# Redesigning a nanobody against a GAF domain-containing protein

The target was a GAF domain-containing protein from Ancylobacter mangrovi.

Target sequence: MKAAQDIGGRFDAVLSALLDGTAGSRTTLRIDLPEFGFHVNDVAGEARRPEEKSLRGETGIDQRAVETVKWLDRERRPLIQGDLSNTDVPAPQALIEIYGARAQMLAPIIVKDALQGWISVHYSKGARDWSAADTAALDEAVKSVQAIIAPYAGRL

Starting nanobody, numbered sequentially along the chain: QVQLVESGGGLVQAGGSLRLSCAASGFTFGIPVAYWYRQAPGKEREWVAAIMIGSGPTRYADSVKGRFTISRDNAKNTVYLQMNSLKPEDTAVYYCNVEANRGRGRLEKYWGQGTQVTVSA

Backbone model:
């Protein structure tokens, strides 16, 4: 279907707007949508500054085993982390050491009471004091993704 | 019964080269990422290099960039650190570190015992 082929591009567009709106380094969507071949171990969408390494196609980490993701699944609200070197919910070591993240925000995507996926905003230039405008931009990206996936949620 | 075994350390003159190996065994669910760290006497352990095992992206500490190369041989479950243009300040115990999938929603870190690298002036 043409609409199904375009869903990844729609995710990328949402993430590009989020990247610009937060002045972030990278934004990603991870989501289980089997109909489209999306599994959370790979990004379903990504936007990034040119200097940032891409996470697209990296599938080796069991993402649902990651402590920040377990936190999202338990708490069902955004995780706001201003300094990844000093946090009580550890981010993946590879995100810090290979992909250069120093701060991040995560927001859950909930479908039928399940953690279906999440959006991440990464910042690579140091610790970041995330503002209310930043968290509002993240909330708007969540709403946009929810609207995009709504026609397909009944098949989940 | 997981095991990481480092080898290849030793004494070398400044300007020389060494290749460290880290052989992994017993990791049923695979190792997505590996790291090298080092610790000089009286100093904190410091990160040196990292590699995503499947896809290959690498990153290096500024102090070793251009001189050290991390690589892997997935058929042998082995990660390497090629160290060129060695300097006395590279003298340290070098540690292999991995994050390994354990199944049942667990991702755990493992360390080798370390291998000594000594660079003489």
């Amino acid at each position: 279907m043409k609409a199904a082929q375009d869903i990844g591009g729609r995710f990328d567009a949402v993430l590009s707007a989020l990247l610009d709106g937060t002045a972030g380094s990278r934004t990603t969507l991870r989501i289980d949508l089997p109909e489209f071949g999306f599994h959370v171990n790979d990004v379903a969408g990504e936007a990034r500054r040119p200097e940032e390494k891409s996470l697209r196609g990296e599938t080796g980490i069991d993402q649902r085993a990651v402590e920040t993701v377990k936190w999202l699944d338990r708490e069902r609200r955004p995780l706001i982390q201003g300094d990844l070197s000093n946090t009580d919910v550890p981010a993946p070591q590879a995100l810090i050491e290979i992909y250069g993240a120093r701060a991040q925000m995560l927001a859950p995507i909930i479908v039928k009471d399940a953690l279906q996926g999440w959006i991440s905003v990464h910042y690579s230039k140091g610790a970041r004091d995330w503002s209310a405008a930043d968290t509002a931009a993240l909330d708007e990206a969540v709403k946009s993704v929810q609207a995009i996936i709504a026609p397909y949620a009944g098949r989940l | 019964q997981v095991q990481l075994v480092e080898s290849g350390g030793g004494l070398v003159q400044a300007g020389g080269s060494l290749r460290l190996s880290c052989a992994a065994s017993g990791f049923t669910f695979g190792i997505p990422v590996a790291y090298w760290y080092r610790q000089a006497p009286g100093k904190e352990r410091e990160w040196v290099a990292a590699i995503m095992i499947g896809s290959g992206p690498t990153r290096y500490a500024d102090s070793v960039k251009g001189r050290f190369t991390i690589s892997r041989d997935n058929a042998k479950n082995t990660v390497y650190l090629q160290m060129n243009s060695l300097k006395p300040e590279d003298t340290a115990v070098y540690y292999c570190n991995v994050e390994a999938n354990r199944g049942r929603g667990r991702l755990e870190k493992y360390w080798g015992q370390g291998t000594q690298v000594t660079v003489s002036a």

All structures and effects of sequence changes were inferred from computed models rather than measured.

## The edges of the binding loops

The first design changed threonine 58 to alanine in the binder's CDR2, which was predicted to be damaging. Thr58 had only grazed the target's Lys53, yet the variant had no reliable pose. So faint a contact did not explain the result.

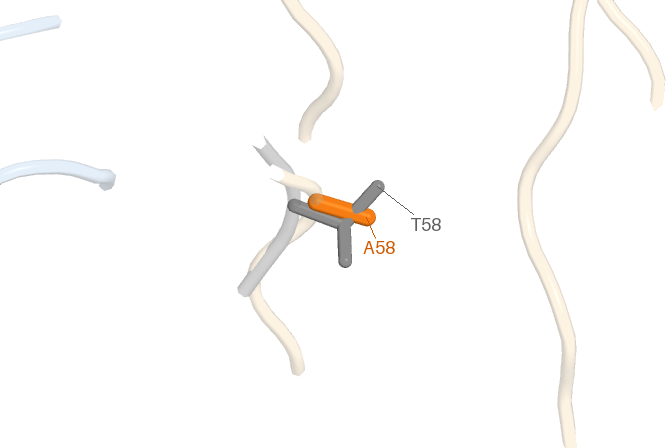
Threonine 58 to alanine, overlaid on the earlier pose, with the old side chain gray, the new one orange and no target residue (blue in these close-ups) near enough to draw. Dashes in these pictures mark polar contacts in a single prediction; the discussion ignores those that don't recur across predictions.

Changing leucine 107 to phenylalanine in CDR3 was predicted to be harmful. Leu107 had brushed the target's Ile61, Ala65 and Val66, and the variant could not be placed with confidence. The rigid ring may have fitted poorly in the loop as it then stood.

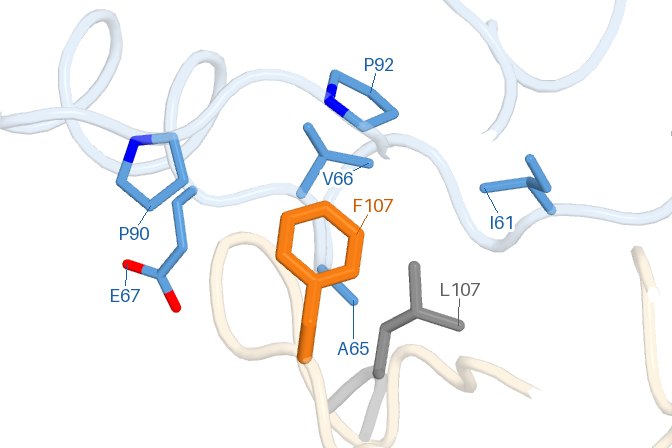
Leucine 107 to phenylalanine, overlaid on the earlier pose, near the target's Ile61, Ala65, Val66 and Pro92.

Next came phenylalanine 29 to serine in CDR1, predicted to be damaging. The binding mode became uncertain although Phe29 had made no consistent target contact. A phenylalanine here often anchors CDR1 to the nanobody's core, so the cost may have been internal.

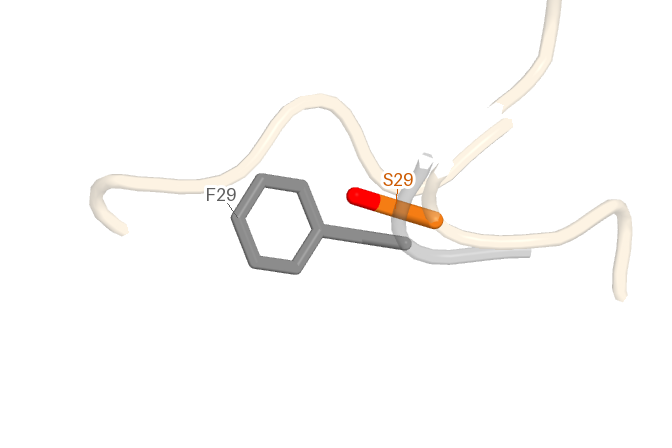
Phenylalanine 29 to serine, with no target residue close enough to show.

Replacing isoleucine 51 with glutamate in CDR2 was predicted to be harmful. Ile51 had scarcely reached the target's Ile98, and Glu51 left no dependable pose. This side chain usually points into the fold, where a charge would be costly. The starting sequence remained the incumbent, the best design so far.

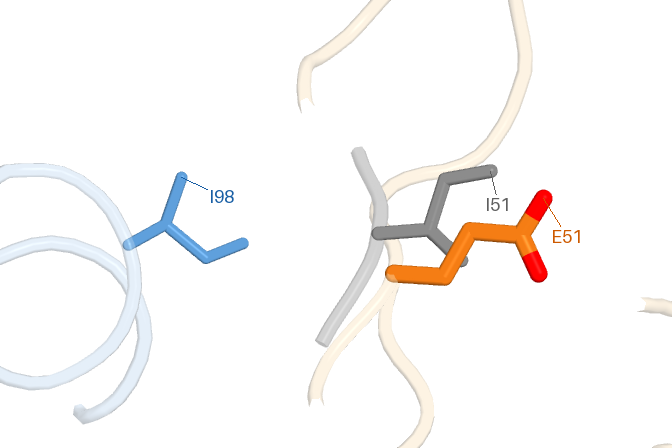
Isoleucine 51 to glutamate, beside the target's Ile98.

## CDR3 and CDR1 against the target's helices

Glycine 105 to tyrosine, in CDR3, was predicted to be advantageous. Gly105 had offered only a backbone hydrogen bond to the target's Lys70. Tyr105 made a backbone bond to Asp62 instead and packed against Arg64. Aromatic rings lie well along arginine side chains, which plausibly accounted for the gain. This design became the incumbent.

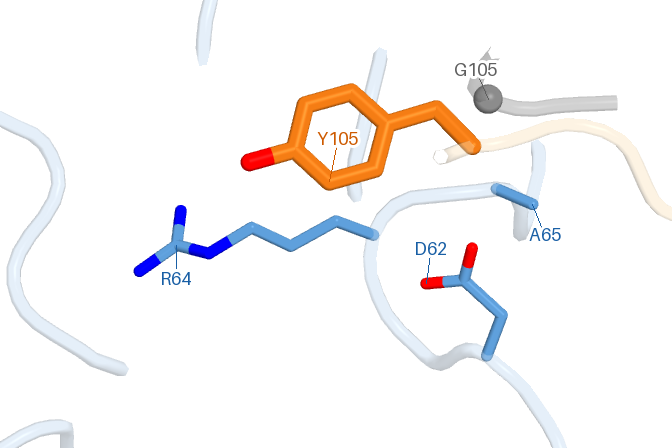
Glycine 105 to tyrosine, with the target's Asp62, Arg64 and Ala65.

The following design changed tyrosine 35 to lysine in CDR1 and was predicted to be severely damaging. Tyr35 had packed against the target's Gln93 and Glu97 while hydrogen-bonding to the backbone of Ala94. Lys35 gave no trustworthy pose, which suggested that a possible charge pair with Glu97 was no substitute for the ring and its hydroxyl.

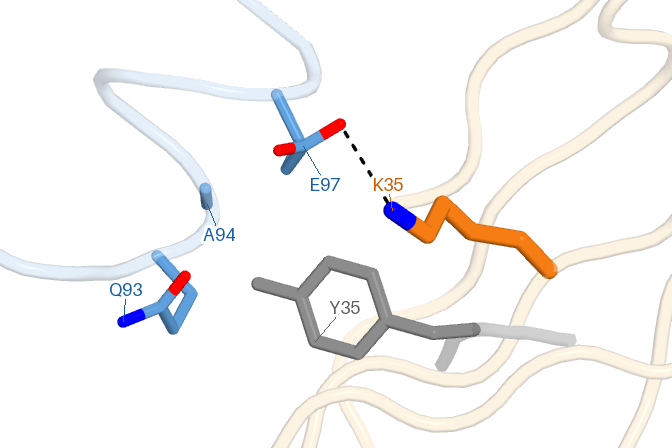
Tyrosine 35 to lysine, facing the target's Gln93, Ala94 and Glu97.

Tyrosine 35 to leucine was predicted to be harmful, though less drastically. Leu35 still packed against the target's Gln93 and Glu97, but its side chain could not bond to Ala94. Elsewhere, the binder's Val33 gained contact with Ala94 and its Glu99 engaged Gln93, while Met52 lost Ile61. Hydrophobic bulk apparently did only part of the tyrosine's job.

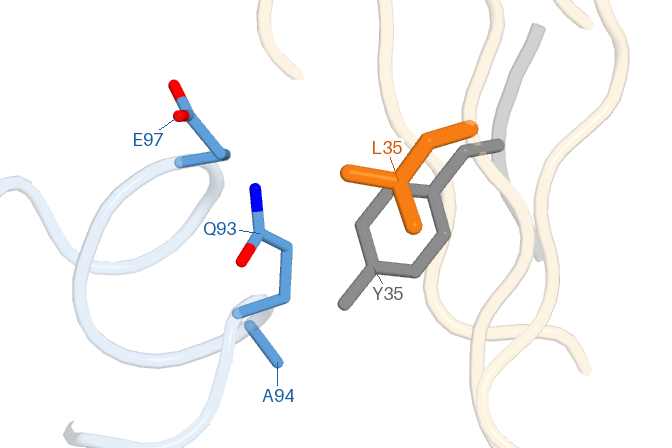
Tyrosine 35 to leucine, with the target's Gln93, Ala94 and Glu97.

Shortening valine 33 to alanine in CDR1 was predicted to be helpful, giving a new incumbent. Val33 had lightly touched the target's Ala94 and Ile98, whereas Ala33 only skimmed Ile98. The binder's Tyr35 now packed against Ile98, and its Glu99 packed against Gln93 and bonded to that residue's backbone. In exchange, Met52 lost the target's Glu58 and Ile61, and Lys109 lost its bond to Gln93. The smaller residue may have let its neighbors settle against the helix.

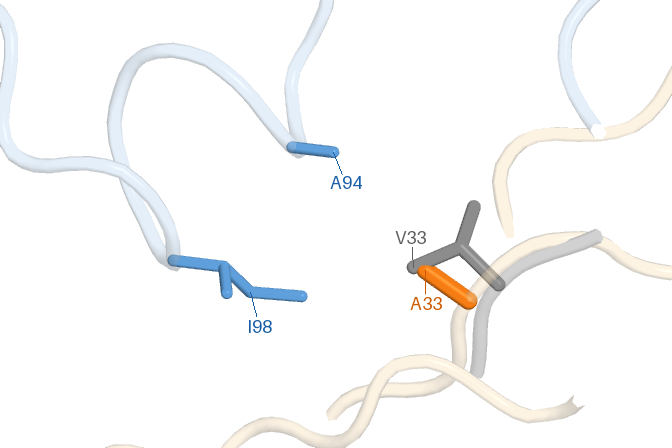
Valine 33 to alanine, near the target's Ala94 and Ile98.

For arginine 106 to proline in CDR3, the predicted effect was damaging. Arg106 had made slight contact with the target's Ala65, and Pro106 made none that persisted. The neighboring Tyr105 also lost a backbone bond to the target's Lys70, present in the incumbent. Proline restricts the backbone and may have bent the loop away from that bond.

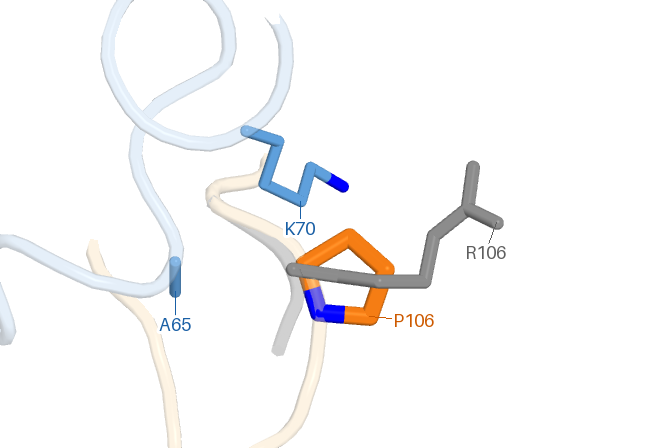
Arginine 106 to proline, with the target's Ala65 and Lys70.

## The target's loop from Gly60 to Asp62

Proline 32 to alanine, in CDR1, was predicted to be advantageous and was carried forward. Pro32 had rested on the target's Gly60 and Ile61, while Ala32 kept only Ile61. However, the binder's Met52 regained Glu58, and its Glu99 added a hydrogen bond to the backbone of the target's Ala94. A small, less rigid residue perhaps allowed better seating nearby.

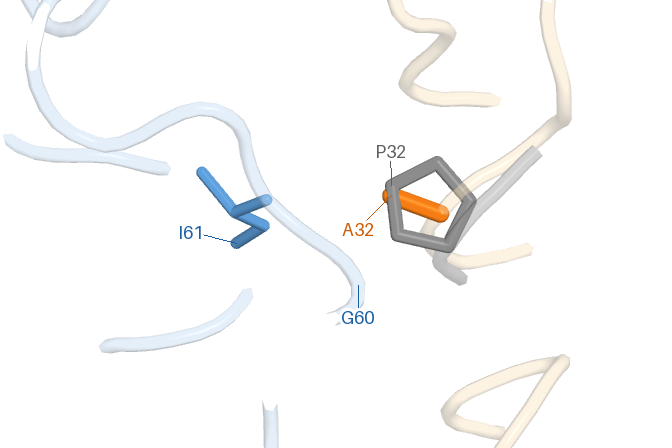
Proline 32 to alanine, against the target's Gly60 and Ile61.

Enlarging alanine 32 to tyrosine was predicted to be very harmful. Tyr32 packed against both Gly60 and Ile61 of the target, much as proline had, so the contacts alone did not explain the loss. The order of alanine, then proline, then tyrosine suggested limited room here.

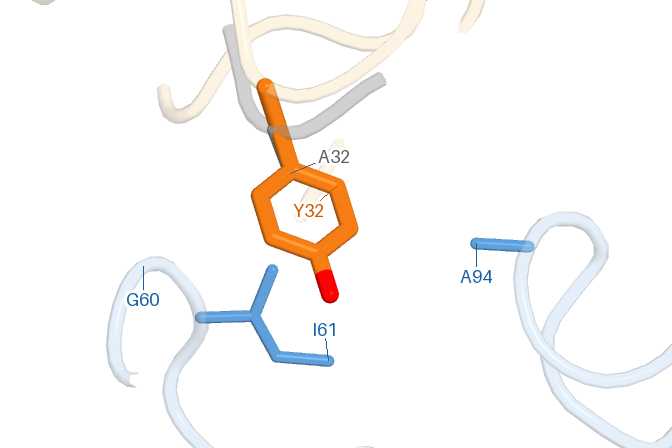
Alanine 32 to tyrosine, near the target's Gly60, Ile61 and Ala94.

Another design changed asparagine 101 to arginine in CDR3, a replacement predicted to be highly damaging. Asn101 had hydrogen-bonded to the backbone of the target's Gly60 and Asp62, and no convincing pose remained with arginine. A short amide can both donate and accept bonds at close range, an arrangement that the long, charged side chain probably could not reproduce.

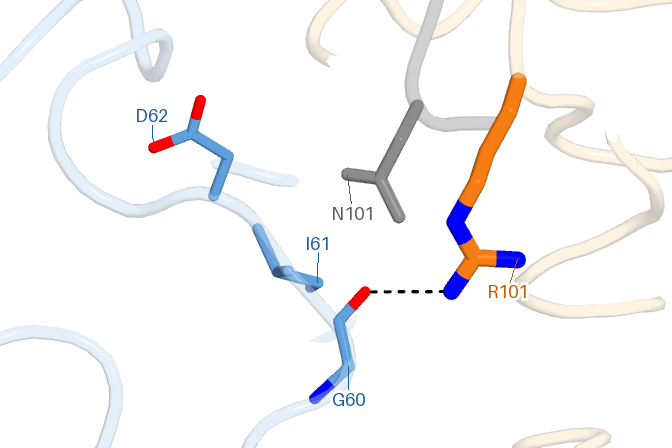
Asparagine 101 to arginine, beside the target's Gly60, Ile61 and Asp62.

## The CDR2 and CDR3 surfaces

One design combined proline 57 to alanine in CDR2 with glutamate 99 to aspartate and leucine 107 to isoleucine in CDR3. Together they were predicted to be strongly harmful. Ala57 kept faint contacts with the target's Ile98 and Tyr99 but lost Lys53. Ile107 packed against Ala65, and the binder's Lys109 recovered its bond to Gln93. Asp99, one carbon shorter than glutamate, lost the bonds to the backbone of Gln93 and Ala94 and hardly reached either residue. That loss was a likely suspect, but none of these replacements was tested alone.

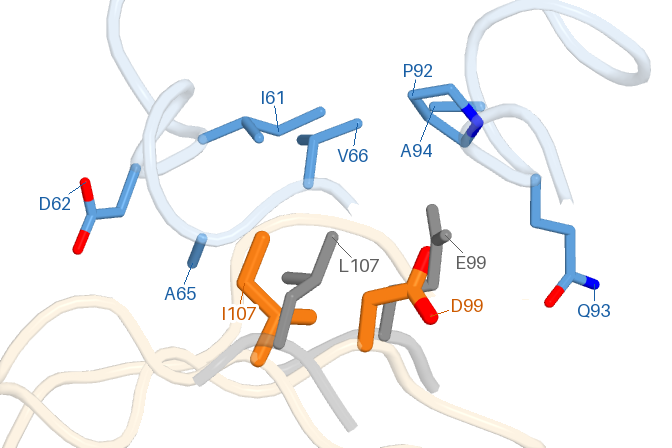
Leucine 107 to isoleucine and glutamate 99 to aspartate, with the target's Ile61, Ala65, Gln93 and Ala94.

Changing the binder's arginine 102 to glycine in CDR3 was predicted to be helpful, and this design took over as incumbent. Neither residue contacted the target consistently, but the binder's Glu99 gained packing against the target's Pro92. The benefit was presumably indirect, perhaps because glycine eased a turn in the loop.

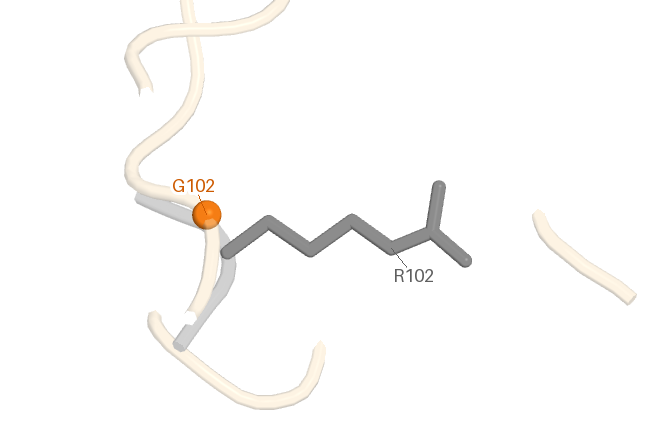
Binder arginine 102 to glycine, with no target residue within drawing range.

Back in CDR1, tyrosine 35 to glutamine was predicted to be severely damaging. In the incumbent, Tyr35 packed against the target's Gln93, Glu97 and Ile98 and bonded to the backbone of Ala94. With glutamine the pose was unresolved. Taken with the lysine and leucine results, this implied a need for both broad packing and a well-placed hydrogen bond.

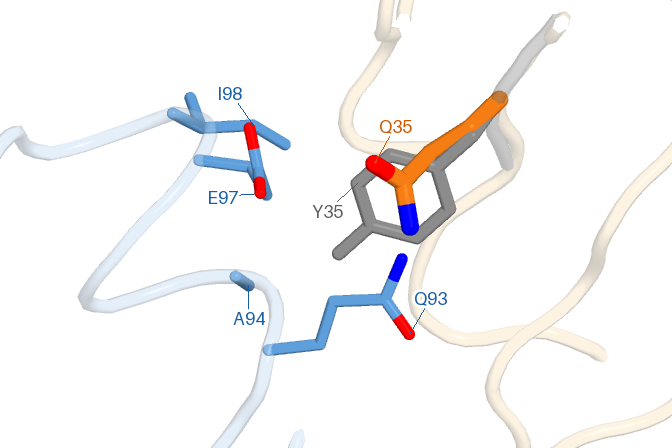
Tyrosine 35 to glutamine, overlaid on the earlier pose, with the target's Gln93, Ala94, Glu97 and Ile98.

Serine 55 to aspartate and proline 57 to lysine in CDR2 were then combined with leucine 107 to phenylalanine in CDR3. The set was predicted to be advantageous and was kept. Asp55 traded a hydrogen bond with the target's Glu58 for a close approach of like charges, normally a liability. Lys57 retained packing against Lys53 and added Tyr99. Phe107 packed against Ile61 and Ala65, where leucine had by then rested on Ile61, Val66 and Pro92.

Elsewhere, the binder's Met52 regained Ile61 and Lys109 bonded to Gln93 again, while Tyr35 lost Ile98, Glu99 lost Pro92 and Thr58 lost a backbone bond to Lys53. No single replacement could be credited. Phe107 had been predicted to be harmful in the starting sequence, so either its surroundings now suited it or its partners outweighed its cost.

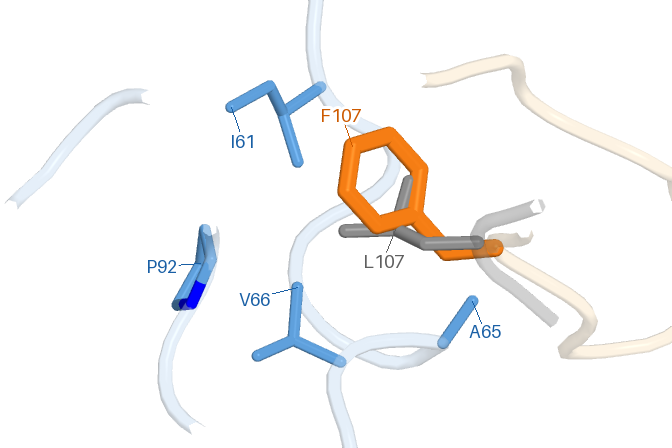
Leucine 107 to phenylalanine, with the target's Ile61, Ala65, Val66 and Pro92.

## The whole interface

That design was the best overall, with a confidently modelled interface predicted to be far better than the starting one. It carried Ala32, Ala33, Asp55, Lys57, Gly102, Tyr105 and Phe107.

Final sequence: QVQLVESGGGLVQAGGSLRLSCAASGFTFGIAAAYWYRQAPGKEREWVAAIMIGDGKTRYADSVKGRFTISRDNAKNTVYLQMNSLKPEDTAVYYCNVEANGGRYRFEKYWGQGTQVTVSA

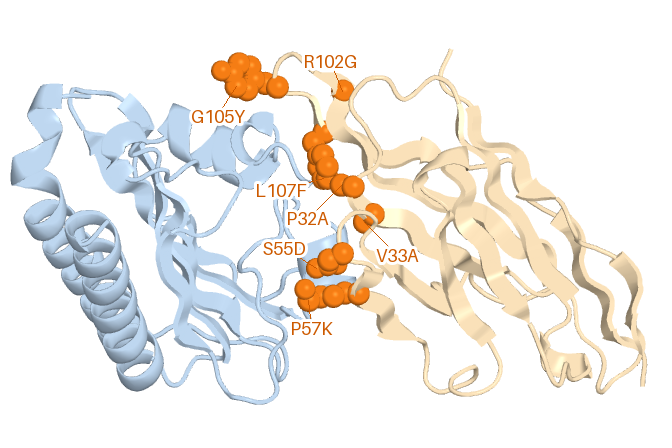
The final complex, with the target pale blue, the binder pale orange and side chains that differ from the start shown as orange spheres.

The predictions favored a binder that gripped the target's helix from Gln93 to Tyr99, with tyrosine at binder position 35 supplying both packing and a hydrogen bond. The binder's Tyr37, Asn97 and Lys109 bonded to Gln93, its Trp47, Ala50 and Met52 covered Glu97 and Ile98, and its Arg59 formed a salt bridge with Glu97, although none of these was varied. Glutamate at binder position 99 had the reach to bond to the helix backbone.

Along the target's stretch from Gly60 to Lys70, the models favored a short amide at binder position 101, tyrosine at 105 against Arg64, and a hydrophobic residue at 107 whose best shape was unsettled. They also preferred small residues at binder positions 32, 33 and 102. They argued against replacing Tyr35 or Asn101, adding bulk at 32, putting proline at 106, or treating Phe29, Ile51 and Thr58 as expendable because they made little contact with the target.